The starting design is a 66-residue minibinder that lays its second and third helices against a helical surface of an OmpH family outer membrane protein from Oceanospirillales. All structures and binding effects described here come from computation, not from measurement.

The target sequence is MRFLNVVLLTMVASFAQAEMNIAVVDMQRAVLASDEAKVAVDKFRAEKKSEIDTITSLELELKAIQDKIAQDGEIMSEDERRKLKNSFEEKATTYKFHRQNMQKAEQQQLQALAQAMEPKMQAALKAIIDEKKFDLVVRPDMVIYNSPGTDITKLLLERLNAAK

The starting binder is LAEYVIEKVEEAGDDDDALLNLLEELVVYLKDNDDDDEDEKKEVEELIEYVKEVIFVRRFRRAFSS

In silico complex, binder last:
């Protein structure tokens, strides 16, 4: 009798272990938060410092003109207002050119970073899957709801940083 | 002044207009006080570079999410 009861308890515990193991991972967020990405962004910013400073200067000049018009617009002569508007339009055109070029360079840098990190990311994710025995791993955009414990994005980030 | 800048950066979050307002404040402050204290001038210049970095990094992160 006691021996049969021990065997029954063991069998019930064994059946309670049969669950599907699902993870959610944001691979883009893990890559962007990684140490390698921080180094790449810092390097890119340093290489583009002259262009960034030009863009920033134009933004400040454009804002100064907008603020001047907002503060003094009702008391300005038509001639002064026209001169500020023309200056704004010229600077805005130059700003748009530089901003568009910077946006292209930013997109190229992000694409290069993602390609460079893909082998490490795939290896780290495979190791996590094998270690944790995940049956399914999904992207966040495929998920309506997940509990916080299913999100392995921080774990992936930790493994990416440790591998280097 | 550094404490003020840090608070304004935290308040701004991803608001580019707020960060540009802060940057303009610092540039005006530097211009108005450019002949006084070299240590203070250097501190303001460092804060200007810090705010520029914040603007760039936040824009860069938004580009990745788009």
């Amino acid at each position: 009798m006691r021996f049969l009861n021990v065997v029954l308890l063991t069998m019930v515990a064994s059946f309670a272990q049969a669950e599907m193991n699902i993870a959610v991972v944001d691979m883009q967020r893990a890559v962007l938060a990684s140490d390698e990405a921080k180094v790449a962004v810092d390097k890119f910013r340093a290489e583009k410092k002259s262009e960034i400073d030009t863009i920033t200067s134009l933004e400040l000049e454009l804002k100064a003109i907008q603020d001047k018009i907002a503060q003094d617009g009702e008391i300005m002569s038509e001639d002064e207002r026209r001169k500020l508007k023309n200056s704004f339009e010229e600077k805005a055109t130059t700003y748009k050119f530089h901003r568009q070029n910077m946006q292209k360079a930013e997109q190229q840098q992000l694409q290069a970073l993602a390609q460079a990190m893909e082998p490490k990311m795939q290896a780290a994710l495979k190791a996590i899957i094998d270690e944790k025995k995940f049956d399914l791993v999904v992207r966040p955009d495929m998920v309506i709801y997940n509990s916080p414990g299913t999100d392995i994005t921080k774990l992936l980030l930790e493994r990416l940083n440790a591998a280097k | 002044l550094a404490e003020y800048v840090i608070e304004k950066v935290e308040e701004a979050g991803d608001d580019d207009d707020a960060l540009l307002n802060l940057l303009e404040e610092l540039v005006v402050y530097l211009k108005d006080n450019d002949d006084d204290d070299e240590d203070e001038k250097k501190e303001v210049e460092e804060l200007i570079e810090y705010v520029k970095e914040v603007i760039f990094v936040r824009r860069f992160r938004r580009a990745f999410s788009s």

On helix 3, binder Phe56 rests against target Phe44, Arg45 and Ile52; binder Phe60 against target Val41, Phe44, Glu106, Gln109 and Leu110; and binder Phe64 against target Gln28, Leu32 and Leu110. Alongside them, binder Glu49, Lys52, Glu53 and Arg59 form salt bridges with target Lys49, Asp53, Arg45 and Glu59, respectively. Helix 2 covers target Glu59, Leu60 and Lys63. Each candidate makes swaps in the reference, the best binder so far.

The first candidate, p.Leu20Asp + p.Glu53Asp, comes out far behind in the prediction. Binder Leu20 lies against target Glu59, where an aspartate could be repelled, and shortening Glu53 might strain its bridge to target Arg45. The variant cannot be placed reliably, so both ideas are conjecture.

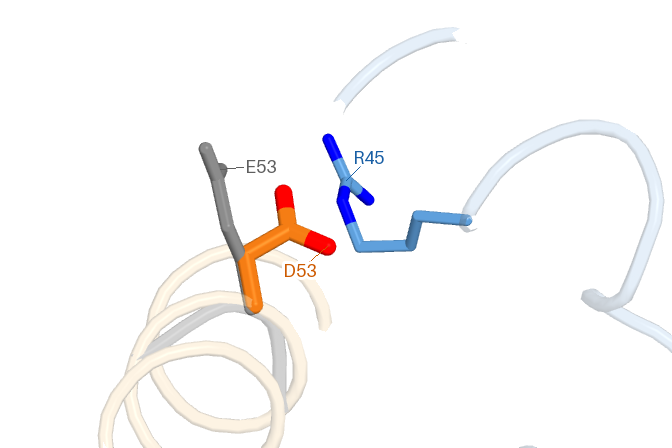
The p.Glu53Asp swap near target Arg45, overlaid on the reference pose, with the old side chain gray, the new one orange and target residues blue. The close-ups each come from a single predicted structure, whose polar contacts are dashed; the text follows the consensus of the predictions, so the two can differ.

With p.Phe56Leu + p.Arg59Lys, the modelled interface deteriorates sharply. No dependable binding mode emerges. Leucine may underfill the space by target Phe44, Arg45 and Ile52, or lysine may pair less well with target Glu59.

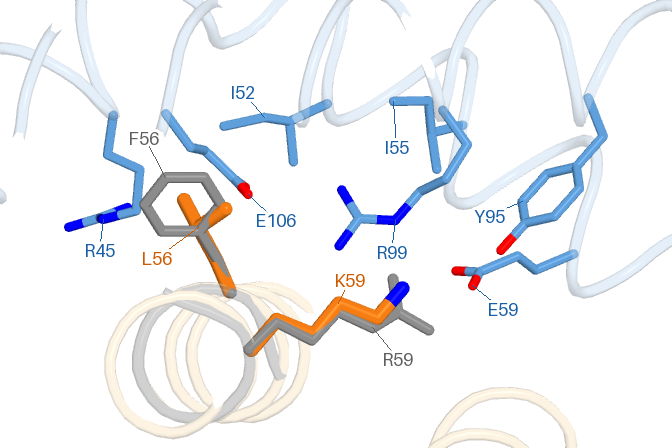
The p.Phe56Leu + p.Arg59Lys swaps on the reference pose, near target Arg45, Ile52, Glu59 and Arg99.

The p.Phe64Ala candidate is a better predicted binder and becomes the reference. Alanine still touches target Leu32 and Leu110, and a backbone hydrogen bond replaces the packing against target Gln28. A smaller side chain may let the end of helix 3 settle more comfortably.

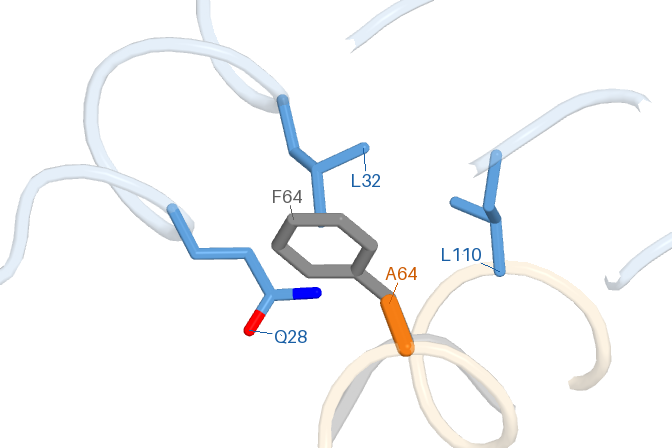
The p.Phe64Ala swap with target Gln28, Leu32 and Leu110.

For p.Lys52Asn, the predicted effect is strongly negative. Binder Lys52 bridges to target Asp53 and leans on Thr56, whereas the asparagine variant finds no convincing placement. Lysine's charge and reach apparently outweigh the cost of sitting near target Lys49.

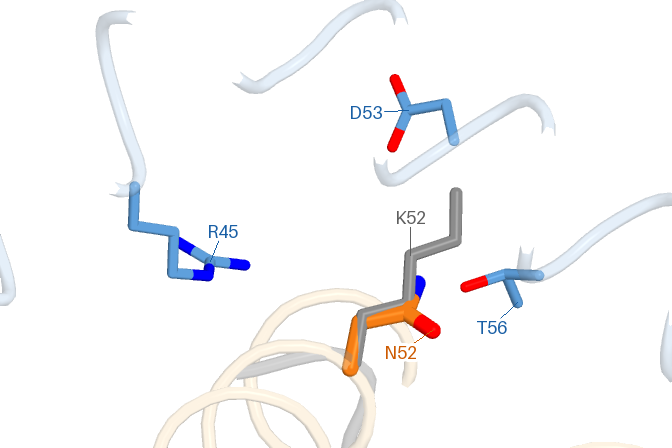
The p.Lys52Asn swap with target Arg45, Asp53 and Thr56.

Next, p.Val57Phe scores about level with the reference and is not kept. Valine only grazes target Val41 and the ring makes fuller contact, but that extra packing brings no evident gain.

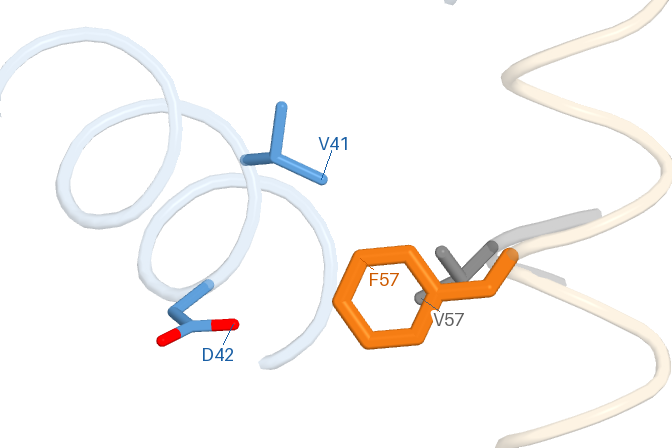
The p.Val57Phe swap beside target Val41 and Asp42.

The pair p.Val28Ala + p.Ala63Gln comes out ahead in the prediction, and both swaps carry forward. Binder Ala63 has a backbone hydrogen bond to target Gln107; the longer glutamine instead bonds to the backbone of target Gln103 and lies along Gln107 and Leu110. Binder Phe60 meanwhile loses touch with target Phe44. Glutamine's reach is a plausible explanation, but binder position 28, though it has no stable target contact either way, could act through the fold.

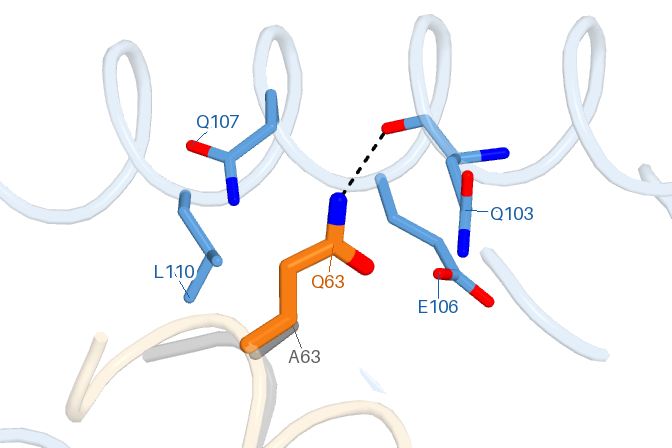
The p.Ala63Gln swap with target Gln103, Gln107 and Leu110.

With p.Asn33Asp + p.Gln63Ser, the prediction hardly moves and the reference stands. Binder position 33, in a loop, makes no lasting target contact. Serine trades glutamine's contacts for a backbone hydrogen bond to target Gln107, and binder Phe60 regains target Phe44, so glutamine seems replaceable.

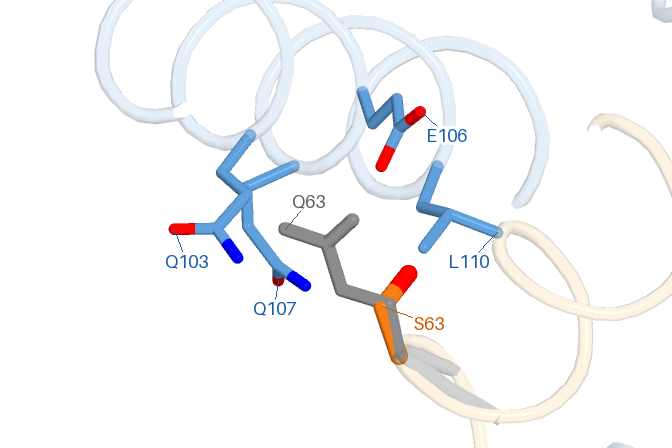
The p.Gln63Ser swap with target Gln103, Gln107 and Leu110.

With p.Glu24Gln + p.Arg61Met, the modelled interface improves, giving a new reference. Glutamine removes a negative charge near target Asp67 and rests against target Lys63. Methionine settles onto target Leu32, which arginine only brushed. Binder Phe60 also recovers target Phe44, while binder Gln63 leaves target Leu110. Less repulsion and a better hydrophobic match could both contribute, and their effects cannot be separated.

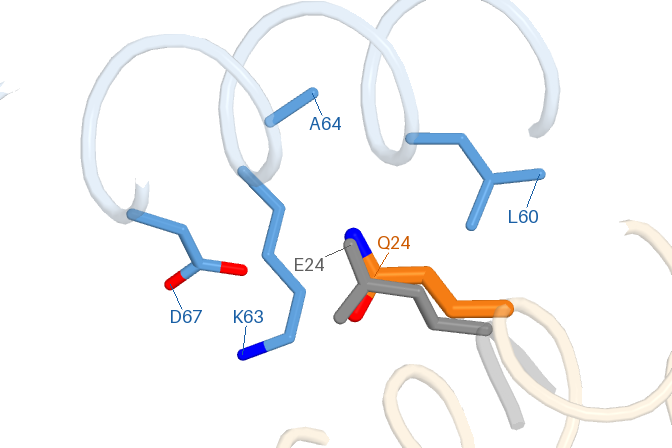
The p.Glu24Gln swap with target Leu60, Lys63, Ala64 and Asp67.

The p.Lys52Tyr + p.Glu53Leu candidate is a much poorer predicted binder. Its placement is uncertain, but neither uncharged side chain could keep the salt bridges to target Asp53 and Arg45. Losing binder Lys52 may suffice, as it did with asparagine.

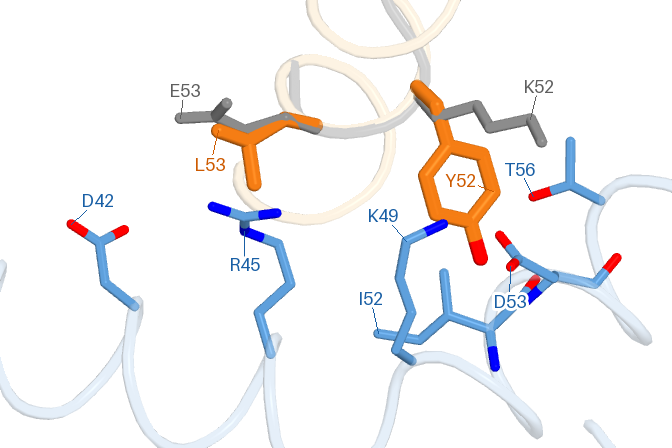
The p.Lys52Tyr + p.Glu53Leu swaps on the reference pose, near target Asp42, Arg45, Asp53 and Thr56.

Next, p.Leu20Phe + p.Glu53Arg scores far below the reference. Phenylalanine extends leucine's contact with target Glu59 to Leu60 and Lys63, while arginine bridges to target Asp42 instead of Arg45. Binder Asn21 loses its packing against target Lys63. These contacts do not readily explain so large a drop, although the ring might disturb how helix 2 sits.

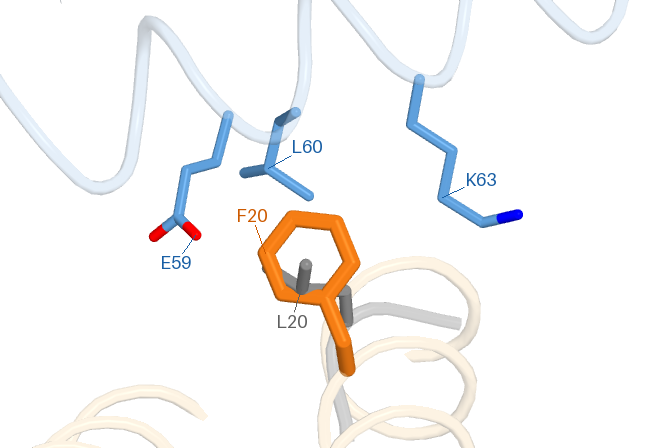
The p.Leu20Phe swap with target Glu59, Leu60 and Lys63.

On its own, p.Glu53Asp has an essentially neutral predicted effect and is not adopted. Aspartate keeps the bridge and packing with target Arg45 and no longer sits close to target Asp42. This points to p.Leu20Asp as the first candidate's problem, though the background has since changed.

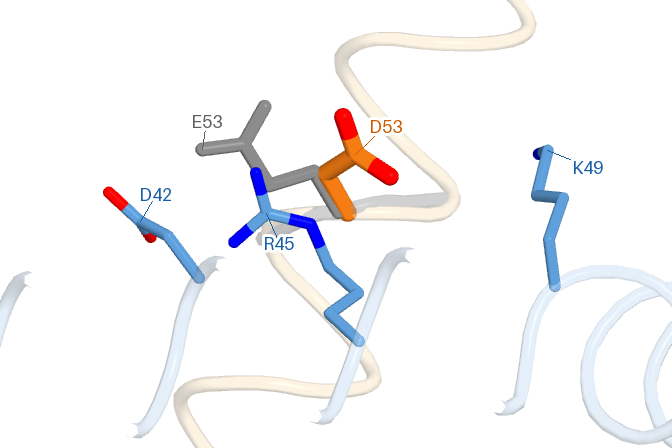
The p.Glu53Asp swap with target Asp42, Arg45 and Lys49.

Combining p.Asp17Gln + p.Glu53Asp also leaves the prediction about even, and the reference stays. Binder Asp53 behaves as before, while Gln17 gives up aspartate's salt bridge to target Lys63 for a glancing contact. That bridge appears dispensable.

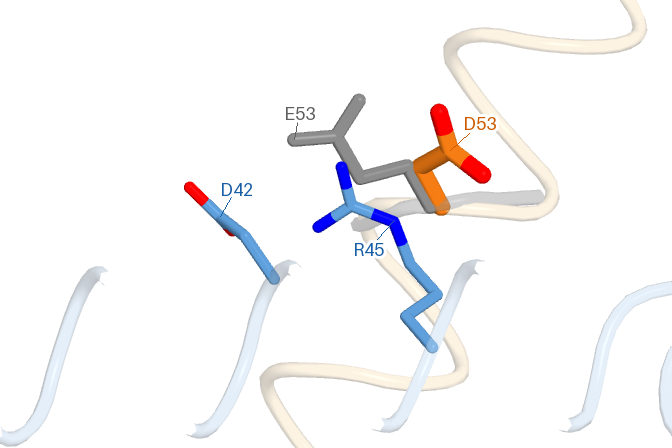
The p.Glu53Asp swap beside target Asp42 and Arg45.

The p.Glu7Ala + p.Ile55Gln candidate roughly ties with the reference and is set aside. Binder position 7, on helix 1, has no persistent target contact, and Gln55 merely skims target Thr56 and Glu59, which isoleucine did not engage. Contact with target Leu60 passes from binder Leu23 to Leu20, and binder Asn21 stops packing against target Lys63.

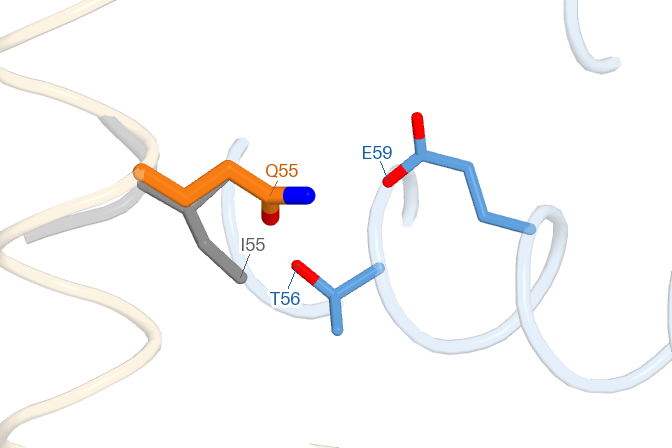
The p.Ile55Gln swap with target Thr56 and Glu59.

For p.Phe56Tyr + p.Ala64Leu, the modelled interface deteriorates badly. Tyrosine keeps phenylalanine's partners and adds packing and a hydrogen bond with target Glu106, but binder Phe60 loses target Phe44 and Gln109. Leucine retains target Leu32 and Leu110 without the backbone bond to Gln28. The hydroxyl may displace the neighbouring ring, or bulk at binder position 64 may again be unwelcome.

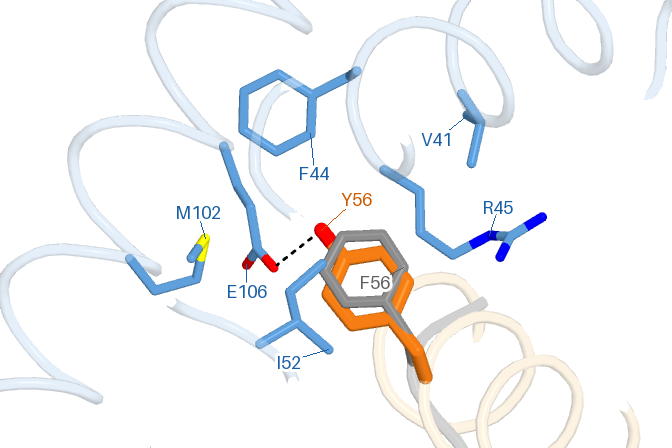
The p.Phe56Tyr swap with target Phe44, Arg45, Ile52 and Glu106.

The pair p.Glu49Leu + p.Phe60Asn falls far behind in the prediction, with no trustworthy arrangement of the complex. Leucine cannot keep the salt bridge to target Lys49, and small, polar asparagine probably suits target Val41, Phe44 and Leu110 poorly. Either swap could be responsible.

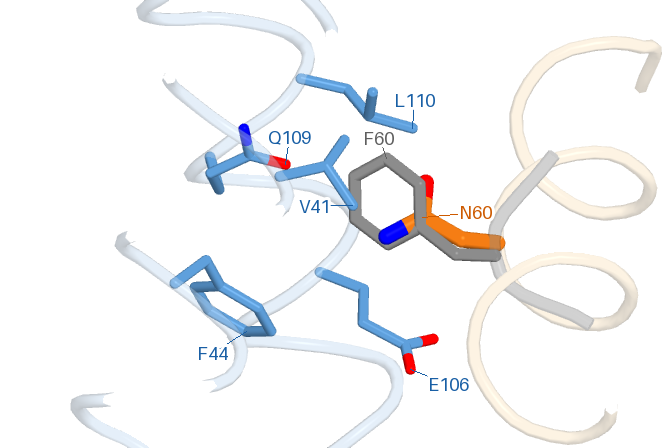
The p.Phe60Asn swap with target Val41, Phe44, Glu106, Gln109 and Leu110.

With p.Glu53Lys + p.Phe60Ile, predicted binding is about unchanged, and neither swap is retained. Isoleucine holds target Phe44, Glu106 and Leu110 while releasing Val41 and Gln109. Lysine still lies against target Arg45, but like charges replace the salt bridge. Unless the swaps offset each other, neither that bridge nor an aromatic ring at binder position 60 seems essential.

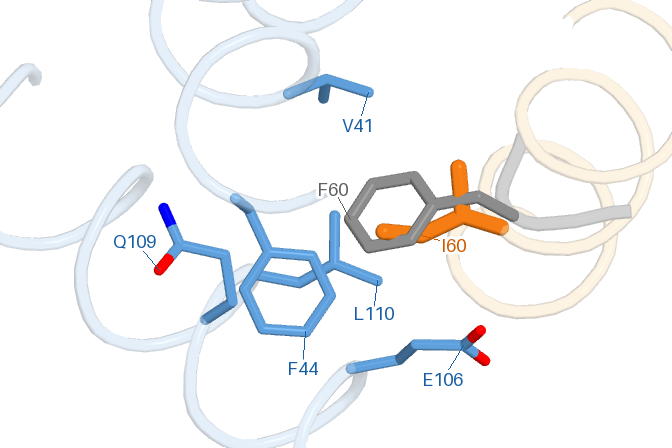
The p.Phe60Ile swap with target Val41, Phe44, Glu106, Gln109 and Leu110.

The p.Leu23Glu candidate is a far poorer predicted binder. Glutamate touches target Leu60 as leucine did, but pressing a carboxylate against a hydrophobic side chain probably carries a steep desolvation cost. Binder Asn21 also loses its packing with target Lys63, although that loss was tolerated earlier.

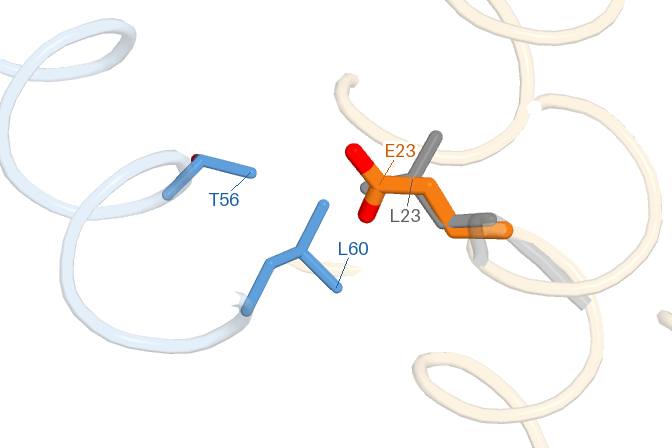
The p.Leu23Glu swap with target Thr56 and Leu60.

The best design overall carries p.Glu24Gln + p.Val28Ala + p.Arg61Met + p.Ala63Gln + p.Phe64Ala. It is a far better predicted binder than the start, with a confidently modelled interface.

Its sequence is LAEYVIEKVEEAGDDDDALLNLLQELVAYLKDNDDDDEDEKKEVEELIEYVKEVIFVRRFMRQASS

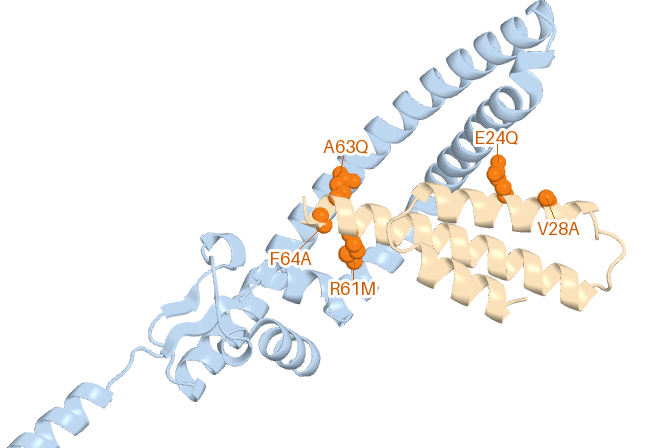
The whole final complex, with the target pale blue, the binder pale orange and side chains that differ from the start as orange spheres.

Against this target, the predictions favor a hydrophobic face on binder helix 3: phenylalanine at 56 against target Phe44 and Ile52, phenylalanine or perhaps isoleucine at 60 against target Phe44 and Leu110, and a small residue at 64 near target Gln28. They strongly favor binder Lys52 opposite target Asp53, whereas binder positions 17, 53, 57 and 63 allow some variation. On helix 2, they favor binder Leu23 against target Leu60, and probably binder Leu20. Neutral binder Gln24 near target Asp67 and hydrophobic binder Met61 on target Leu32 are supported as a pair. Binder Phe56, Glu49 and Arg59 look worth keeping, though each was changed only alongside another residue.

The predictions disfavor losing the lysine at binder position 52, an acid at 23 and bulk at 64. Less certainly, they argue against an acid or a ring at 20 and a small polar residue at 60.